# Designing an antibody Fv against Gp21

The starting design is an antibody Fv that uses loops from both chains to cover a mostly loop-built surface of Gp21, from Enquatrovirus. Every structure and outcome described here is computed rather than measured.

Target sequence: MKVNVLRRKKVPFFQINCGSCFQHDDDYYMKCSYQSKEHFYGVNLQTGHLFTFDNNDFVYPVTLEACIPDPLNK

Starting design: VH: EVQLVESGGGLVQPDGSLRLSCAVSGYSINSNSWWNWIRQTPGKGLEWVASVYSNGYTYYNPSVKGRITISRDGSKNTFYLQMNSLRAEDTAVYYCAKVDEESYYWYFDVWGQGTLVTVSS VL: DIQLTQSPSSLSASVGDRVTITCRASKSVTVDDDNFLNWYQQKPGRAPKLLIYAASDLESGVPSRFSGSGSGTDFTLTISSLQPEDFATYYCQQSFSYPLTFGQGTKVEIK

Structure prediction before any mutation:
Amino acid sequence: MKVNVLRRKKVPFFQINCGSCFQHDDDYYMKCSYQSKEHFYGVNLQTGHLFTFDNNDFVYPVTLEACIPDPLNK
Amino acid sequence: EVQLVESGGGLVQPDGSLRLSCAVSGYSINSNSWWNWIRQTPGKGLEWVASVYSNGYTYYNPSVKGRITISRDGSKNTFYLQMNSLRAEDTAVYYCAKVDEESYYWYFDVWGQGTLVTVSS
Amino acid sequence: DIQLTQSPSSLSASVGDRVTITCRASKSVTVDDDNFLNWYQQKPGRAPKLLIYAASDLESGVPSRFSGSGSGTDFTLTISSLQPEDFATYYCQQSFSYPLTFGQGTKVEIK
Repeated sequence: MKVNVLRRKKVPFFQINCGSCFQHDDDYYMKCSYQSKEHFYGVNLQTGHLFTFDNNDFVYPVTLEACIPDPLNK
Repeated sequence: EVQLVESGGGLVQPDGSLRLSCAVSGYSINSNSWWNWIRQTPGKGLEWVASVYSNGYTYYNPSVKGRITISRDGSKNTFYLQMNSLRAEDTAVYYCAKVDEESYYWYFDVWGQGTLVTVSS
Repeated sequence: DIQLTQSPSSLSASVGDRVTITCRASKSVTVDDDNFLNWYQQKPGRAPKLLIYAASDLESGVPSRFSGSGSGTDFTLTISSLQPEDFATYYCQQSFSYPLTFGQGTKVEIK
């Protein structure tokens, strides 16, 4: 019997790849490819709001999928 | 086998400019990886300089921000370090290096052999 | 910025000796038992080579005589039986905090 135990890792925000998703507090975000000289961004995937993040904020990387619903499943 | 080869080092005057190149083989720089420059001096040791992601997103060490630009050209499988307003403290061996794309610990798993930049005083 | 201070700065040792190198961080580089500390070996005239990541995980192809341990602010690289090819300078590096930083190095020389 094979048992896999997945432990949630925290990493600093700067390690998140662009376009990759992360959880911070209770919300889910995507790291934005846009940057300014002073600010680094994530978009809240539930609300669409743009937030700034400190590169040293620790976040949970997550793998999220967007699905186009099966037209045969009402 | 992934290989990184730096070029473009040499002697430069203070306030001068120089562009370093890192040619990558055995791996596409368009893949989801971070491409880095790290420099080494006898006095300050190893110092991370800058990173660029496959889509052009960048990070800079605050110590060099404003004078140094990292960039990439996916069609040449090459990334660059443009250095302006050069100072004596920029004299170092410059390495290019790759962050392992499957790690959350940001370690540099492949390095080039280095190119020497000397800023005359 | 997180400063990494290695001890000793240099040491002399003989083939077969057990060698211990320490790396002390100015701030913890550990979160939830994950250690954001890596070790490199560098021989003269060559680029650094990754030995250990996440404080204790050996990189592929690295001999089992190398081991790493520690957490928080205190980390150790150990070579259990020094070989002729192990005479080099060793560096720790943290990725806990932006910007990334390296220790000043520990040179291991032949006695």

Residues are numbered sequentially along each chain, not by an antibody scheme.

At the center of the site, target F14 and Q15 lie in a helix. Heavy-chain Y59 and W106 and light-chain Y98 and L100 gather around target F14. On one side, heavy-chain CDR-H1 and CDR-H2 meet target N17, C18, K31 and Q35. On the other, light-chain CDR-L1 covers target K10, V11, P12 and F58 and reaches target R7. Each variant is made from, and compared with, the best design so far, called the incumbent.

## Heavy-chain Y57→H

Heavy-chain Y57→H, in CDR-H2, comes out behind in the prediction. The tyrosine rests against target C18, K31, S33 and Q35. Histidine reaches target F40 and hydrogen bonds to target Q35 and the S33 backbone, but loses target K31. The new polar contacts apparently do not make up for a smaller, less hydrophobic ring, and the starting design stays.

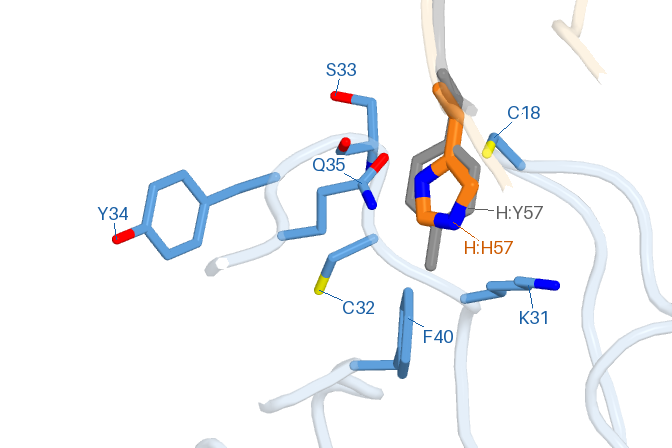
Heavy-chain Y57→H, with the old side chain gray, the new one orange, and target residues including C18, K31, S33 and Q35 blue. Throughout, dashed lines are the polar contacts of just the one model drawn; some don't hold up in repeat predictions, and the text doesn't count them.

## Heavy-chain N55→M

Heavy-chain N55→M leaves predicted affinity about the same. The asparagine, in CDR-H2, touches target C18, whereas methionine finds no lasting partner. That contact seems to contribute little, and the change is not kept.

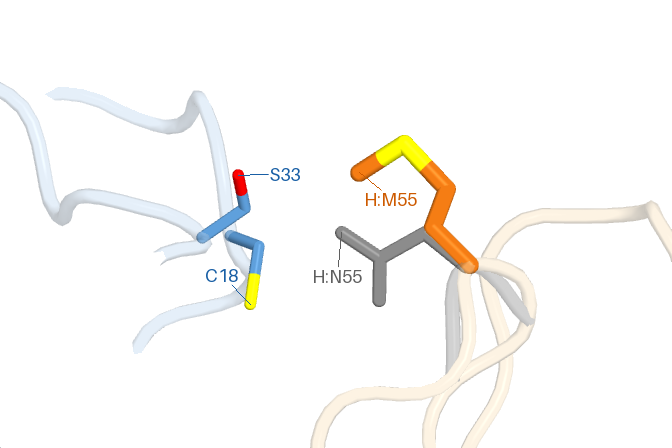
Heavy-chain N55→M beside target C18 and S33.

## Heavy-chain Y57→F

With heavy-chain Y57→F, the variant is expected to be a stronger binder and becomes the incumbent. Phenylalanine retains the contacts with target C18, K31, S33 and Q35 and adds target F40. Removing the hydroxyl may let the ring settle better against this partly nonpolar patch. Reaching target F40 cannot be the whole reason, since histidine does so too.

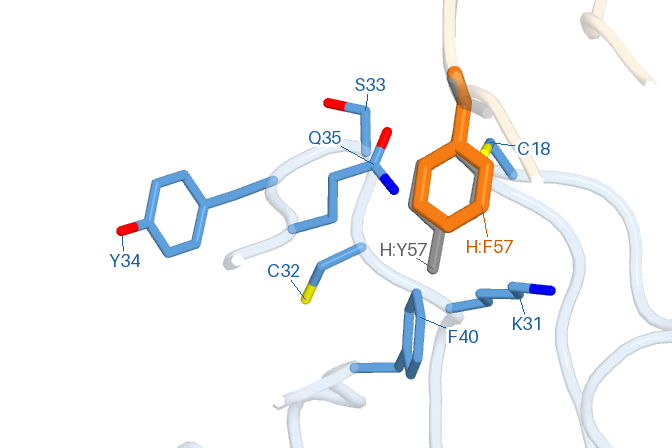
Heavy-chain Y57→F among target C18, K31, S33, Q35 and F40.

## Light-chain D34→N

Light-chain D34→N, in CDR-L1, is computed to be neutral and is set aside. The uncharged amide still lies against target K9 but gives up the salt bridge to target R7. Elsewhere, heavy-chain Y105 loses its hydrogen bond to target K9, while heavy-chain Y104 gains contact with target Q15 and I16. Either the salt bridge is worth little or these shifts offset its loss.

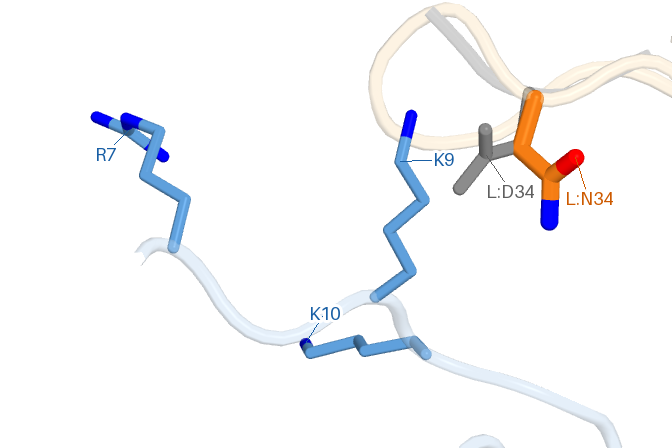
Light-chain D34→N near target R7, K9 and K10.

## Light-chain V31→I

Light-chain V31→I comes out level with the incumbent in the prediction. Both side chains sit against target K10 and F58 from CDR-L1. The extra carbon finds no new partner, and valine stays.

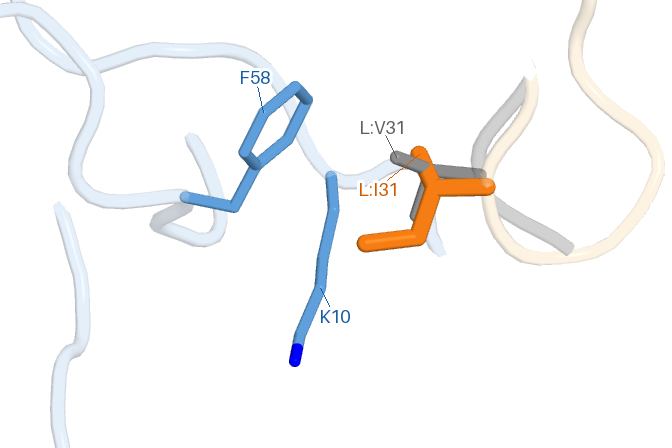
Light-chain V31→I with target K10 and F58.

## Heavy-chain F57→R

Heavy-chain F57→R is expected to reduce affinity sharply. Phenylalanine fits among target C18, K31, S33, Q35 and F40, but the arginine variant cannot be placed reliably, so its contacts offer no explanation. A flexible positive side chain near target K31 is plausibly a poor substitute for a nonpolar ring. Phenylalanine is retained.

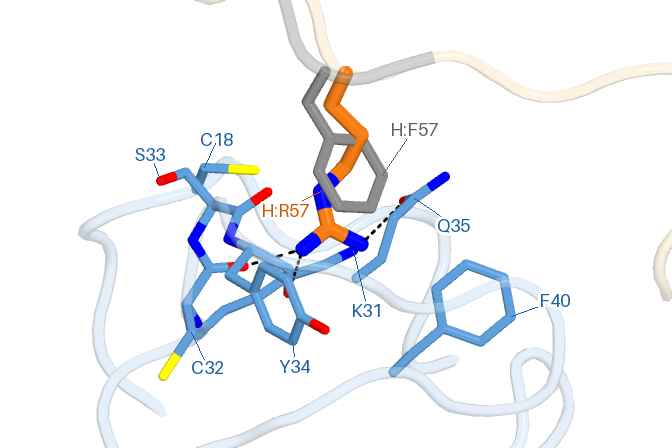
Heavy-chain F57→R with target C18, K31, S33, Q35 and F40.

## Heavy-chain W34→I

Heavy-chain W34→I, in CDR-H1, falls far behind in the prediction and is dropped. Tryptophan hydrogen bonds to target N17, while isoleucine has no side-chain donor and makes no persistent contact. The neighbors also shift: heavy-chain Y53 and N55 trade their packing against target C18 for hydrogen bonds, and heavy-chain K65 loses its bond to the target K37 backbone. The indole may therefore both engage the target and brace CDR-H2.

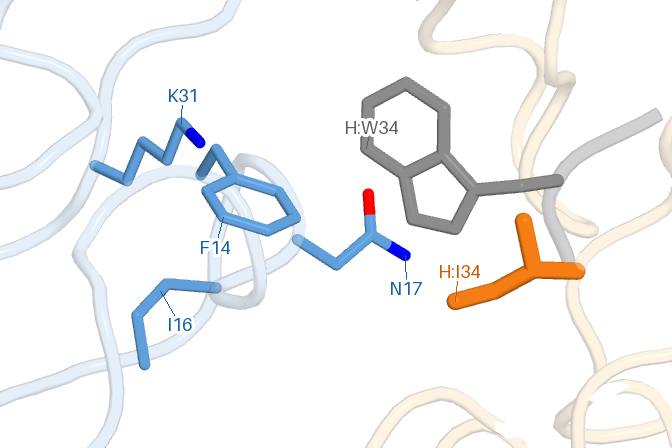
Heavy-chain W34→I near target F14, I16, N17 and K31.

## Light-chain D34→E

Light-chain D34→E makes no clear difference to modelled affinity. Glutamate preserves both the salt bridge to target R7 and the contact with target K9. The position appears tolerant of added length as well as lost charge, and aspartate remains.

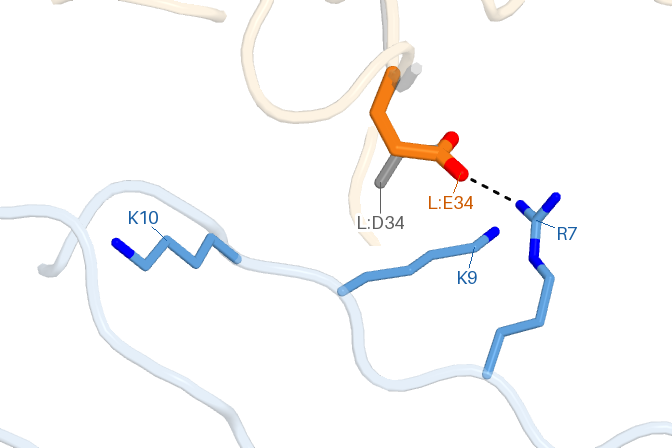
Light-chain D34→E beside target R7, K9 and K10.

## Light-chain F36→Y

The light-chain F36→Y variant is expected to bind about as well as the incumbent and is not adopted. In CDR-L1, phenylalanine covers target V11, P12 and F58. Tyrosine keeps only target P12 from that set but hydrogen bonds to the target K10 backbone. Heavy-chain Y104 also gains target K9, while heavy-chain K65 loses its bond to target K37. The gains and losses seem to cancel.

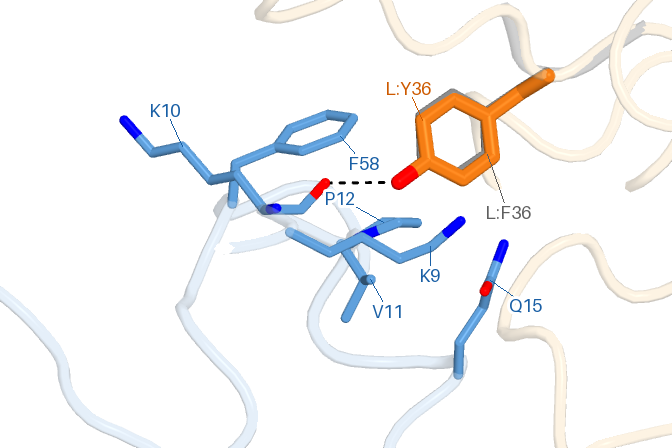
Light-chain F36→Y among target K10, V11, P12 and F58.

## Heavy-chain Y53→S

Heavy-chain Y53→S, in CDR-H2, is computed to be unfavorable, so tyrosine stays. Its ring lies across target N17 and C18, whereas serine only hydrogen bonds to target N17. Heavy-chain N55 and E101 gain hydrogen bonds nearby, but heavy-chain W34 now touches target N17 without bonding to it. Added polar contacts seem a poor exchange for the ring's broad surface.

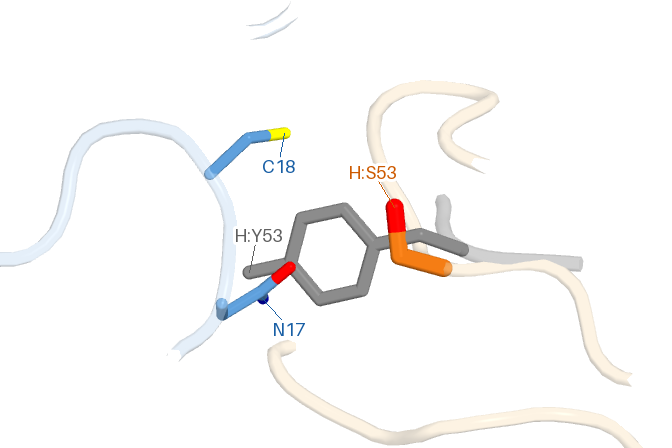
Heavy-chain Y53→S with target N17 and C18.

## Heavy-chain T58→Y

Predicted affinity holds steady with heavy-chain T58→Y. This CDR-H2 position hydrogen bonds to target Q35 through its backbone, so the bond survives the change. Tyrosine also leans against that glutamine, without evident benefit, and threonine is kept.

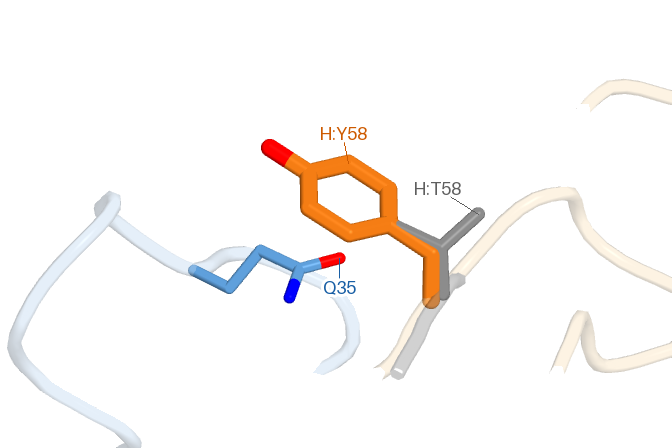
Heavy-chain T58→Y beside target Q35.

## Heavy-chain S103→E

Heavy-chain S103→E, in CDR-H3, is expected to enhance affinity and joins heavy-chain F57 in the incumbent. Serine only grazes target Q15 and N17. The longer, negative glutamate forms a salt bridge with target K9, part of a basic stretch, and heavy-chain Y104 gains contact with target Q15 and I16. Charge pairing may help, although a resettling of the loop could also contribute.

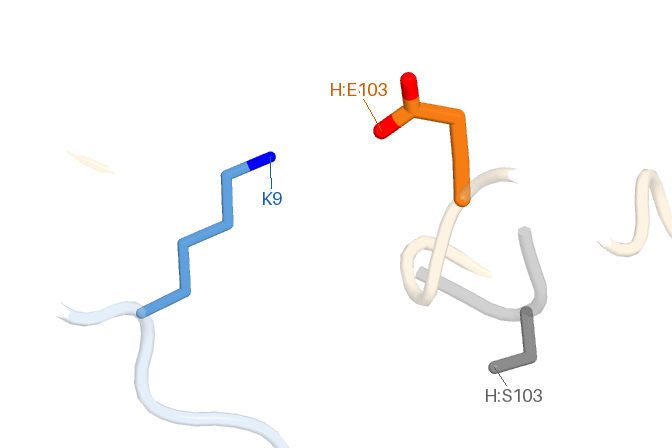
Heavy-chain S103→E near target K9, with the old binder laid onto the new pose.

## Heavy-chain Y53→T

The heavy-chain Y53→T variant is expected to be a much weaker binder and is discarded. Threonine touches and hydrogen bonds to target N17 but does not cover target C18. Despite some new contacts nearby, heavy-chain W34 again loses its bond to target N17, and heavy-chain Y59 loses its hold on target N55. As with serine, removing the ring appears to unsettle the surrounding interface.

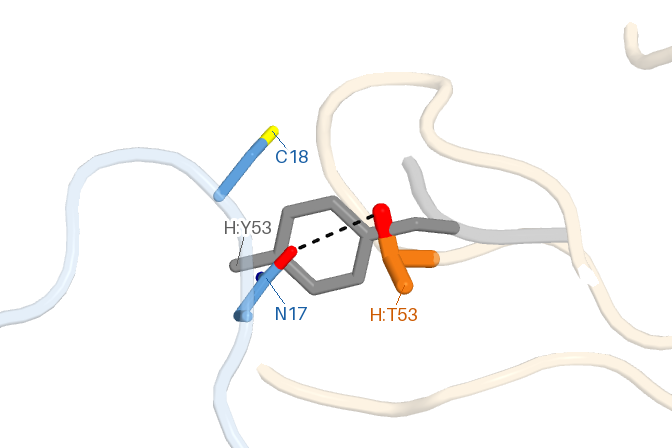
Heavy-chain Y53→T with target N17 and C18.

## Light-chain Y98→L

Light-chain Y98→L, in CDR-L3, comes out ahead in the prediction and is carried forward. Like tyrosine, leucine nestles against target F14 and N55 and bonds through its backbone to target N56. Its own contacts thus do not explain the gain, though a smaller nonpolar group may fit more easily.

The differences lie elsewhere. Heavy-chain Y59 moves a hydrogen bond from target N55 to the target F14 backbone, heavy-chain E101 gains one to target N17, and light-chain S97 loses one to target N56. Heavy-chain E103 exchanges its salt bridge for a backbone hydrogen bond to target K9.

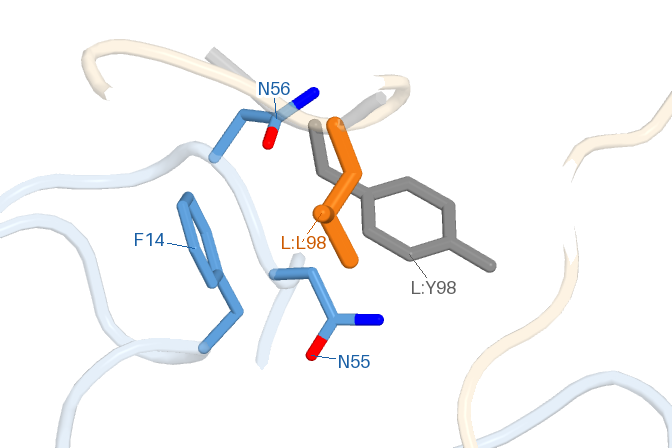
Light-chain Y98→L among target F14, N55 and N56.

## Heavy-chain Y53→F

Heavy-chain Y53→F is computed to be neutral, leaving tyrosine in place. Phenylalanine spans target N17 and C18 just as tyrosine does. Read alongside serine and threonine, this suggests that the ring matters and the hydroxyl is dispensable.

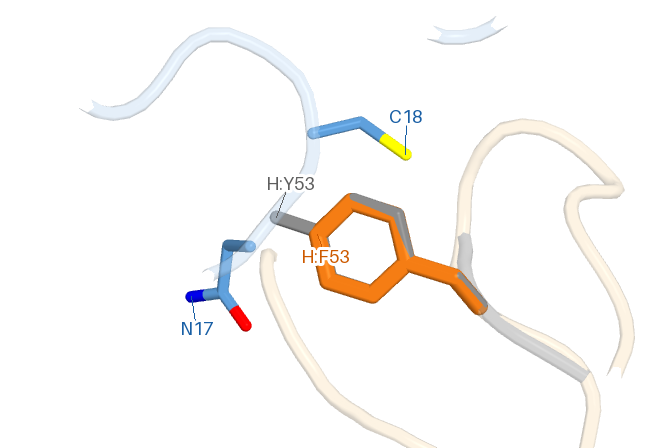
Heavy-chain Y53→F beside target N17 and C18.

## Light-chain V31→Y

Light-chain V31→Y roughly ties with the incumbent in the prediction and is not kept. Tyrosine maintains the contacts with target K10 and F58 and adds a hydrogen bond to the lysine. That bond may do little more than replace one with water.

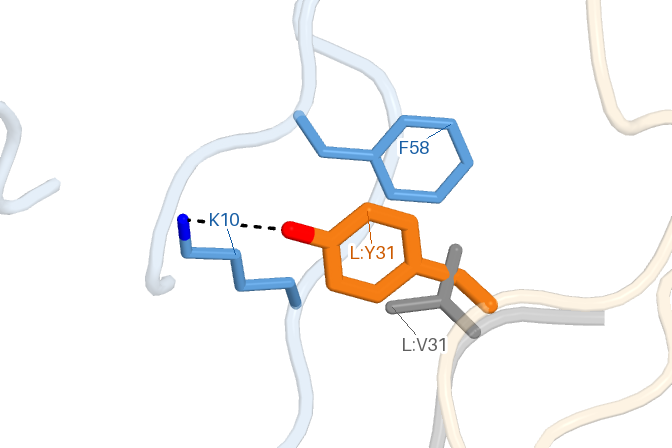
Light-chain V31→Y with target K10 and F58.

## Heavy-chain E103→T

Heavy-chain E103→T is expected to leave affinity essentially unchanged, and glutamate stays. Threonine loses the backbone bond to target K9 and has no stable contact of its own. Heavy-chain Y104 gains a backbone bond to target Q15, while heavy-chain E101 loses its bond to target N17. Negative charge appears unnecessary here once light-chain L98 is present, which cautions against crediting the earlier gain to the salt bridge alone.

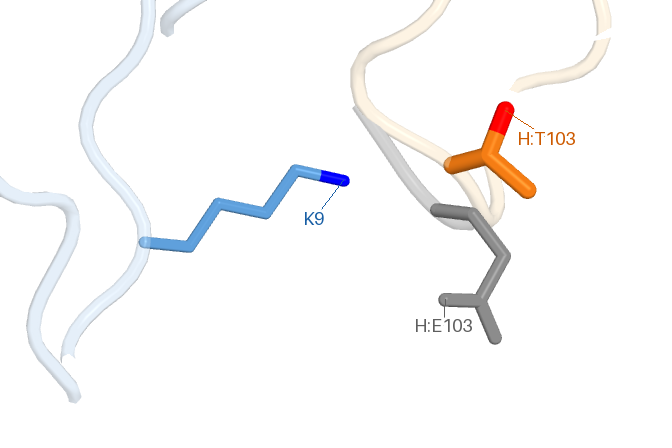
Heavy-chain E103→T near target K9.

## The final design and what Gp21 wants

The best design combines heavy-chain Y57→F, heavy-chain S103→E and light-chain Y98→L. It is expected to be a much stronger binder than the start, and its interface is modelled with confidence.

Final design: VH: EVQLVESGGGLVQPDGSLRLSCAVSGYSINSNSWWNWIRQTPGKGLEWVASVYSNGFTYYNPSVKGRITISRDGSKNTFYLQMNSLRAEDTAVYYCAKVDEEEYYWYFDVWGQGTLVTVSS VL: DIQLTQSPSSLSASVGDRVTITCRASKSVTVDDDNFLNWYQQKPGRAPKLLIYAASDLESGVPSRFSGSGSGTDFTLTISSLQPEDFATYYCQQSFSLPLTFGQGTKVEIK

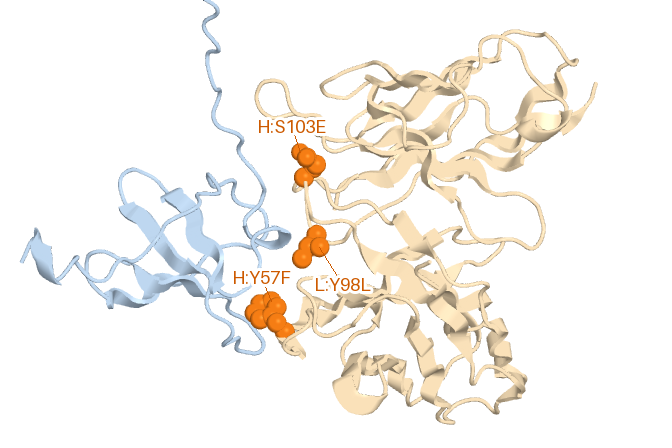
The final complex, with the target pale blue, the binder pale orange, and the side chains that differ from the start as orange spheres.

The predictions favor aromatic side chains around target N17 and C18: tryptophan at heavy-chain 34, tyrosine or phenylalanine at heavy-chain 53, and phenylalanine at heavy-chain 57. Beside target F14, they prefer leucine to tyrosine at light-chain 98. Heavy-chain Y59 and W106 and light-chain L100 complete that hydrophobic center, although no variant tests them.

The side facing the target's basic stretch is more forgiving. Glutamate is favored over serine at heavy-chain 103, with threonine comparable in the final background. Light-chain 31, 34 and 36 accept the changes tried without a predicted gain.

The changes to avoid are small polar residues at heavy-chain 53, isoleucine at heavy-chain 34, and histidine or especially arginine at heavy-chain 57. On that part of Gp21, the predictions favor well-fitted rings over additional hydrogen bonds.